The target was RNA 2',3'-cyclic phosphodiesterase, an enzyme that opens cyclic phosphates at the ends of RNA. The site in question combined strands rich in aromatic side chains with loops bearing polar and charged ones.

Target sequence: MRLFVAVYPPAAAVADLTAQVARLRIGRMATSGTDVRLADPADAHLTLAFLGEVDAGRLTDVESALGIAAETFRGGRAGSPVLRLGGGGSFGQGRFTVLWVDVRGEVDALGVLARLVRIGLRRGRLPHDEKPFRPHLTIARPGDRVDGADVAADREALHDYLGPPWPATELVLVRSHQGPRPTHDRLAAWPI

The starting design was a helical minibinder of 64 residues: MITYERARDLVRLMIEMADFFGPNPRKYEKILRVYRRLERDRGSRRLIEEFYEALEEFVDFFFF

The two are predicted to dock like this:
Amino acid sequence: MRLFVAVYPPAAAVADLTAQVARLRIGRMATSGTDVRLADPADAHLTLAFLGEVDAGRLTDVESALGIAAETFRGGRAGSPVLRLGGGGSFGQGRFTVLWVDVRGEVDALGVLARLVRIGLRRGRLPHDEKPFRPHLTIARPGDRVDGADVAADREALHDYLGPPWPATELVLVRSHQGPRPTHDRLAAWPI
Amino acid sequence: MITYERARDLVRLMIEMADFFGPNPRKYEKILRVYRRLERDRGSRRLIEEFYEALEEFVDFFFF
Repeated sequence: MRLFVAVYPPAAAVADLTAQVARLRIGRMATSGTDVRLADPADAHLTLAFLGEVDAGRLTDVESALGIAAETFRGGRAGSPVLRLGGGGSFGQGRFTVLWVDVRGEVDALGVLARLVRIGLRRGRLPHDEKPFRPHLTIARPGDRVDGADVAADREALHDYLGPPWPATELVLVRSHQGPRPTHDRLAAWPI
Repeated sequence: MITYERARDLVRLMIEMADFFGPNPRKYEKILRVYRRLERDRGSRRLIEEFYEALEEFVDFFFF
């Protein structure tokens, strides 16, 4: 099973971001009927760790490692970390263009959580990636339908965006089903 | 049109952003293996398509 670990912004933060996206060039193009492949707001998340393919027989080991990481994180601070969506970035050209929003606020605390997750996965000899922790939330994969200058302008507009503060209250284990339209199943959650 | 030159430019961008993507994930290695084959057969429509399929997996891995 394909697994990752994430934090989900609450509905109010996602709604604020959605309103900002509607004001972007890609948002106006989507309203006018262009398929710019906007991310589904219901799937909006911040990935902390990507495990990849994990044997179903190891799921209990994954859950145990994440439970310990969440408990350790909660024990080490007073209250959940407060985050905001804000800032922007882009990668690629043509059909491989990605546009995202960055994360602001107590991002260092989120980095500690991601490190505790990786420590637990490593101790359990569970697969995970070693990519640098760079929290982000993908907004769109606009492809060839959007000019590079429009993507750059939207990235600049996102640079000035700062959404409402929200507490990151749960660590979530997610199963990803690959395909042209991936689906995500939340398998478990732990308070943080 | 998908071209060798566009594939080359995307690989350069990946390398310039190596700190963002981190050291040697398996999907990063897959793209580079296909790209090296494409460098030896730059007109191959099949290798160009294989490269872009590998790049799609990479983008999905990092930006979902």

At the outset, the binder's first helix lay against target F91, G92 and W100. Its third helix ran past target F96 and ended in a string of phenylalanines that reached target F4, F50 and V98. Each step made one or two substitutions in the current lead, the best design up to that point. Every structure described here, and every gain, loss or tie in binding, was a computational estimate rather than a measurement.

The first step paired M14W with E56Y. Binder M14, in the first helix, rested on target F91, while E56, in the third, only grazed target R37, F96 and R141. In the calculations, the pair appeared to compromise binding. The variant could not be placed reliably on the target, so there were no new contacts to interpret, and neither substitution could be blamed alone. The starting design remained the current lead.

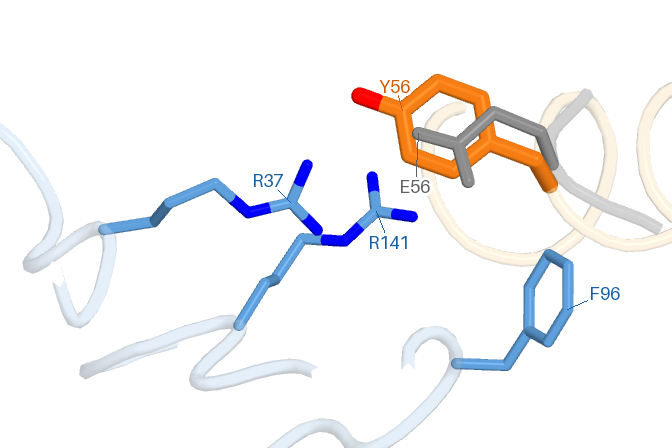
E56Y is laid onto the earlier design's pose, with the old side chain in gray, the new one in orange, and target R37, F96 and R141 in blue. In every panel, a dashed line is a polar contact in that particular model; the text follows the consensus of the predictions, so the two can differ.

Next came F20M, at a first-helix position where phenylalanine lay against target W100 and R134. Put simply, the binder was predicted to stick about as tightly as before, and the substitution was not adopted. Methionine reached the same target residues, and binder F58 picked up a contact with target F91. A long, flexible hydrophobic side chain could apparently stand in for the ring.

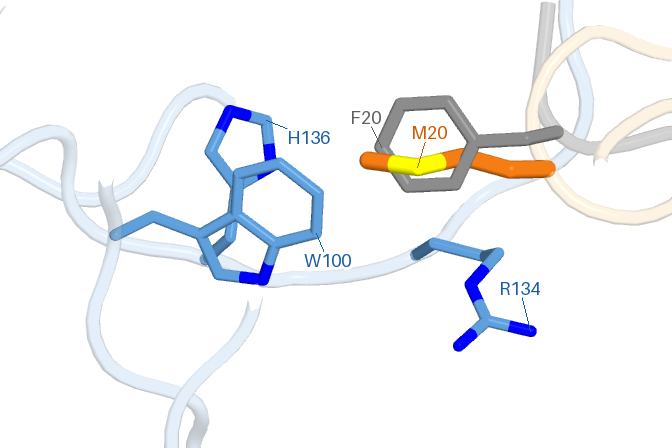
F20M is shown with target W100, R134 and H136.

The third step, L13Q, replaced a first-helix leucine that sat against target F91 and G92. With this substitution on board, the binder's engagement with the target was expected to be enhanced. Glutamine kept the contact with F91 and formed a hydrogen bond to the backbone of G92. Glycine leaves its backbone relatively accessible, which probably suited a side chain able to pack with its stem and bond with its amide tip. L13Q entered the current lead.

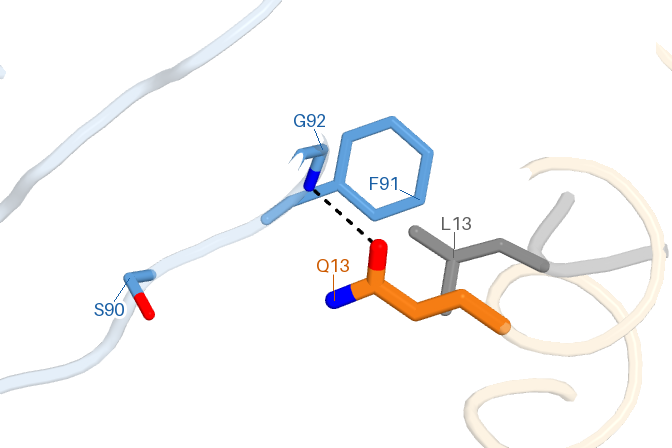
L13Q is shown beside target S90, F91 and G92.

M17I and D60Y were then made together. Binder M17, in the first helix, touched target F91, and D60, in the third, formed a salt bridge with target R141. Computed binding came out weaker than for the current lead, and both were dropped. Isoleucine still met F91, but tyrosine merely brushed target R141 and P182. Losing the charge pair was a plausible cause, despite a new backbone hydrogen bond between binder F63 and R141, although the branched isoleucine may also have contributed.

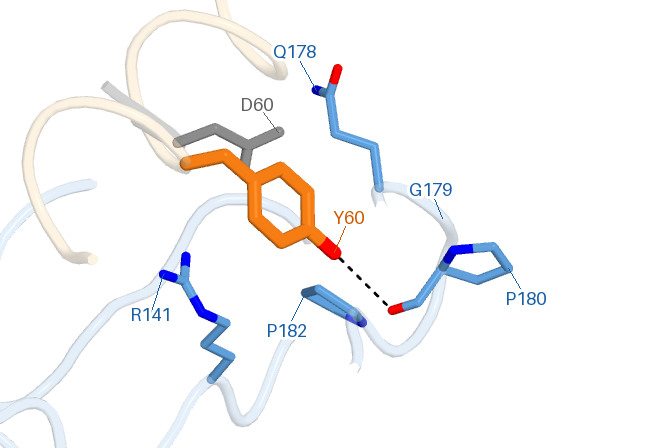
D60Y is shown near target R141, Q178, P180 and P182.

The fifth step was F63Y. This phenylalanine, at the end of the third helix, nestled among target F91, V98 and W100 and made a backbone hydrogen bond with T138. Applied to the current lead, the substitution disfavored binding in the model. Tyrosine kept V98 and both touched and hydrogen-bonded to target R141, but gave up F91, W100 and T138. Contacts of the neighboring binder residues F61 and F62 shifted too. The hydroxyl seemed to draw the ring out of its hydrophobic seat, and F63 was retained.

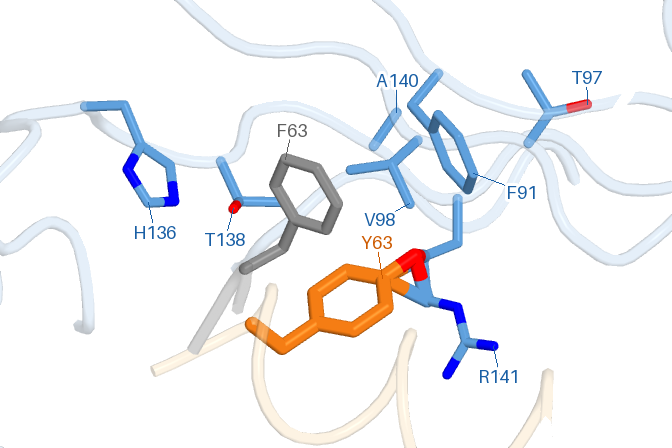
F63Y is shown among target residues including F91, V98, T138 and R141.

Q13N and F21M followed, both in the first helix. Each original residue touched target F91, and Q13 also bonded to the backbone of G92. According to the prediction, the pair weakened binding, so it was set aside. Asparagine, one methylene shorter than glutamine, stayed on F91 but lost the hydrogen bond. Methionine left F91 and only skimmed target K131. Either the shorter reach or the missing aromatic contact could have accounted for the result.

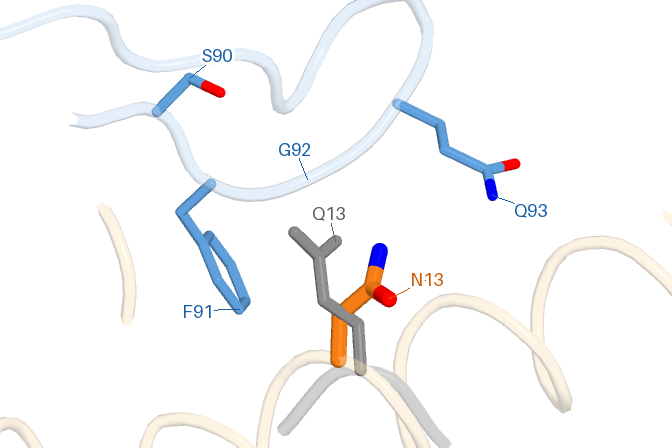
Q13N is shown with target S90, F91, G92 and Q93.

The seventh step combined R6M and L10R, early in the first helix. Binder R6 lay at the fringe of target Q93 and D144, and L10 leaned on target G92 and Q93. In short, the variant was modelled as holding the target less tightly, and it was not kept. M6 scarcely met Q93, whereas R10 preserved the leucine's contacts and added a hydrogen bond to Q93. These local contacts did not explain the decline. Among several shifts farther away, binder F61 lost its packing and backbone hydrogen bond with target K131, which may have outweighed the gains.

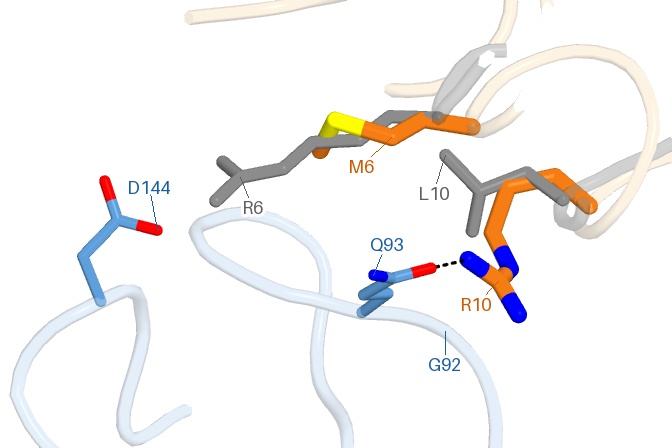
L10R and R6M are shown with target G92, Q93 and D144.

E56G then removed a third-helix side chain that, in the current lead, made only glancing contact with target F96. If the binder took on this substitution, its engagement was expected to be preserved. Glycine remained just as marginal to F96, and binder F63 gained a backbone hydrogen bond with target R141. The glutamate apparently contributed little in this background, but without an advantage for glycine, E56 stayed.

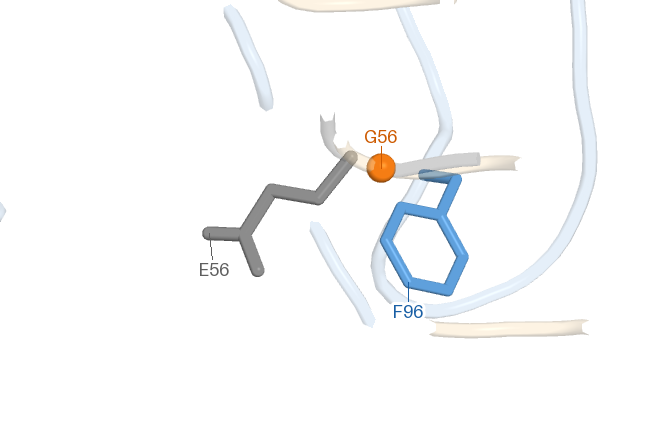
E56G is shown next to target F96.

The ninth step, F20A, cut the binder ring lying on target W100 and R134 down to a methyl group. Predicted binding came out weaker than for the current lead. Alanine had no lasting contact with the target, and neighboring binder F21 lost its hold on target F91. Together with the tie for methionine, this suggested that position 20 needed hydrophobic bulk, though not necessarily a ring. F20 was kept.

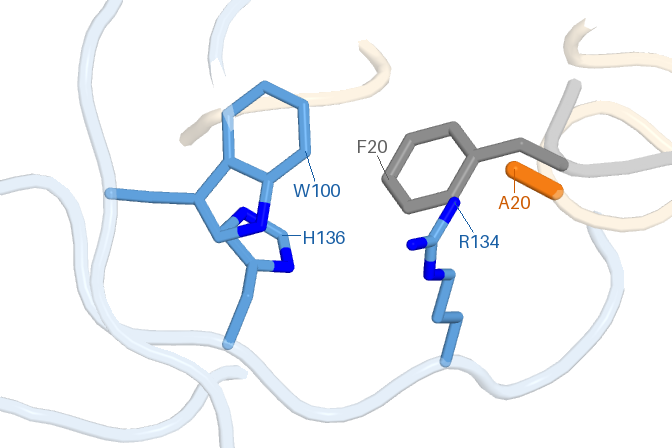
F20A is shown with target W100, R134 and H136.

Y52E changed a third-helix tyrosine that rested against target F96. Introduced into the current lead, it favored binding in the calculations and was carried forward. Glutamate still lay against F96 and now formed a salt bridge with target R95. The likely benefit was that its methylene groups maintained the packing while its carboxylate answered the adjacent positive charge.

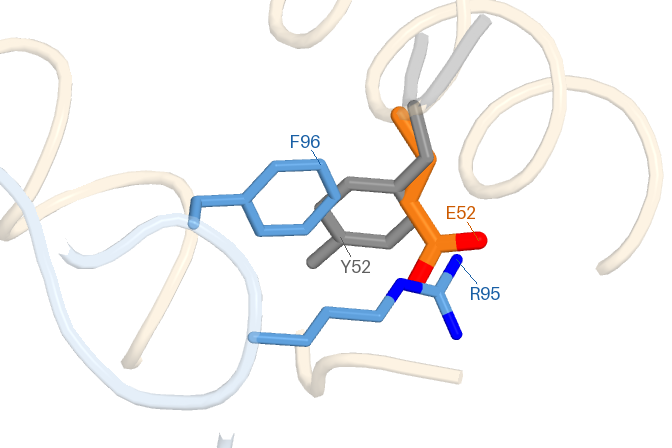
Y52E is shown beside target R95 and F96.

The eleventh step joined R6D with F62Y, at opposite ends of the binder sequence. R6 hardly reached target Q93, while F62 lay along target K131 and made a backbone hydrogen bond with H136. As modelled, the pair appeared to boost binding, and both joined the current lead. Aspartate formed a hydrogen bond to Q93, tyrosine reproduced the phenylalanine's contacts, and binder E56 gained a salt bridge with target R141. The added polar interactions offered a reasonable explanation, but neither substitution was tested alone.

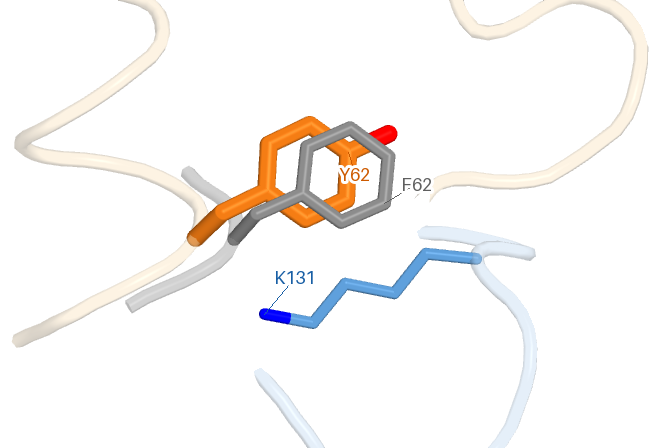
F62Y is shown against target K131.

F20W enlarged the binder ring that by now touched target W100, R134 and H136. In plain terms, the variant was predicted to stick about as well as the current lead, which therefore kept F20. Tryptophan met the same target residues, while backbone hydrogen bonds were lost between binder Y62 and target H136 and between binder F64 and target H45. Once the side chain was large enough to reach this patch, further bulk seemed to bring no net benefit.

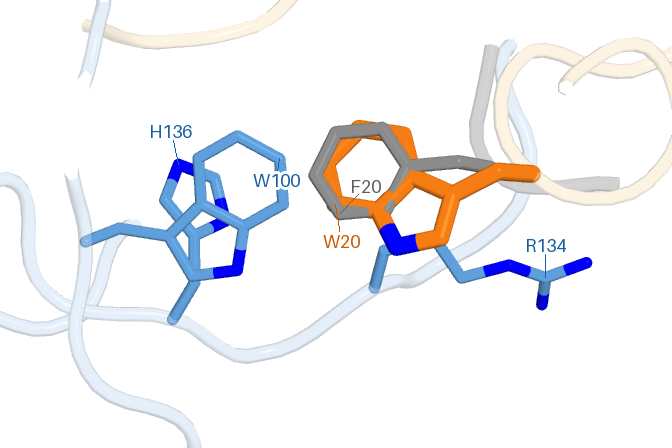
F20W is shown with target W100, R134 and H136.

The thirteenth step was P25E, in the loop after the first helix, where proline made no consistent contact with the target. With glutamate there, engagement was expected to be greatly enhanced, and the variant became the current lead. E25 only brushed target E130 and K131. Elsewhere, target H136 gained a contact with binder F63 and lost one with F20, and binder M17 left target F91. These modest changes did not explain so large an effect, although attraction to K131 or release of the proline's backbone constraint may have helped.

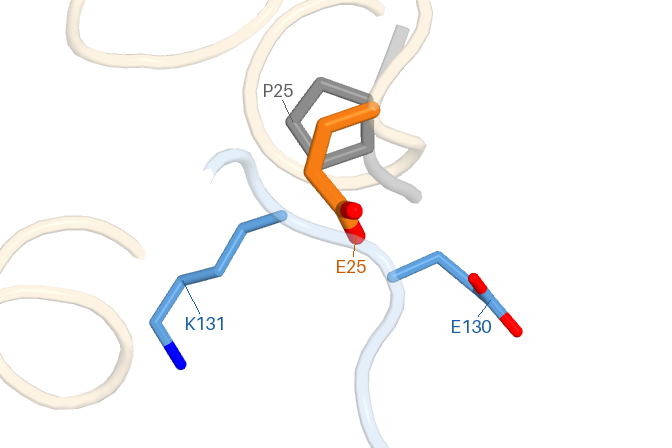
P25E is shown near target E130 and K131.

E52N put a shorter, neutral amide in place of the binder glutamate that paired with target R95 and touched F96. Estimated binding came out weaker than for the current lead, so E52 stayed. Asparagine kept the contact with F96 but lost the salt bridge, and the bridge between binder E56 and target R141 also disappeared. Tyrosine, glutamate and asparagine had all touched F96, which pointed to negative charge as glutamate's advantage.

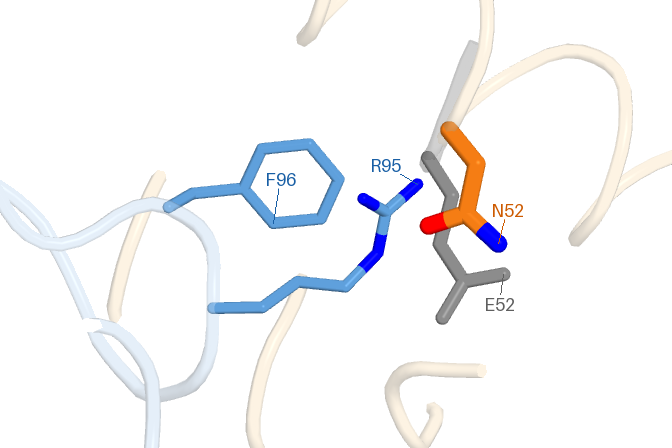
E52N is shown beside target R95 and F96.

The fifteenth step made E29R and I31V in the second helix, where neither original residue had a stable contact with the target. Applied to the current lead, the pair was computed to favor binding, and both were kept. The new residues likewise stayed off the target, while binder L10 gained a contact with target F96 and binder F63 lost one with target F91. The contacts gave no clear explanation, though an indirect effect on helix packing or overall charge was possible.

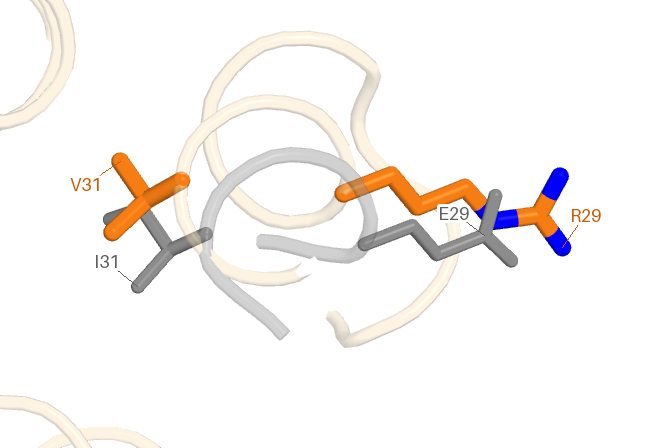
E29R and I31V are shown with no target residue close enough to be drawn.

The best design overall thus carried R6D, L13Q, P25E, E29R, I31V, Y52E and F62Y. It was predicted to bind far better than the starting design, with a confidently modelled interface.

Final sequence: MITYEDARDLVRQMIEMADFFGPNERKYRKVLRVYRRLERDRGSRRLIEEFEEALEEFVDFYFF

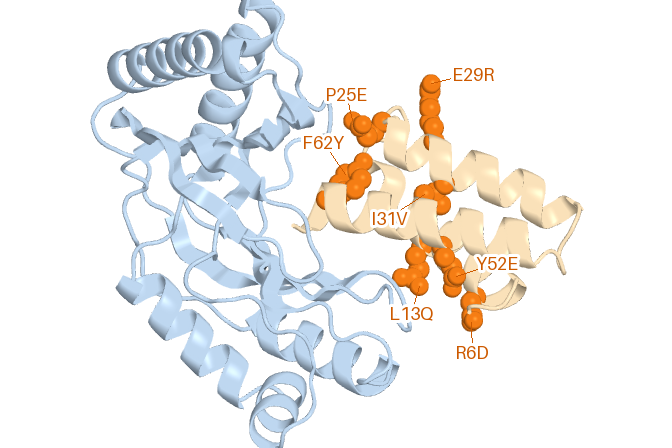
The whole final complex is shown with the target in pale blue, the binder in pale orange, and the side chains that differ from the start as orange spheres.

Against this target, the predictions favored a hydrophobic center surrounded by well-matched polar groups. Binder M14, F21, F58 and V59 gathered around target F91, L10 and L55 met target F96, and the aromatic residues at positions 61 to 64 combined packing with backbone hydrogen bonds. Position 63 did better as phenylalanine than as tyrosine beside target V98 and W100. Position 20 needed a large hydrophobic side chain against target W100 and R134, with phenylalanine, methionine and tryptophan about equal.

Around that center, the predictions favored glutamine at binder position 13 to reach the backbone of target G92, glutamate at 52 to pair with target R95, and especially glutamate over proline at 25, near target E130 and K131. Aspartates at 6 and 60, facing target Q93 and R141, had support only from paired substitutions, as did Y62, R29 and V31. The models argued against shrinking position 20 to alanine, adding a hydroxyl at 63 or removing the charge at 52, and against accepting a new hydrogen bond at the expense of established hydrophobic packing.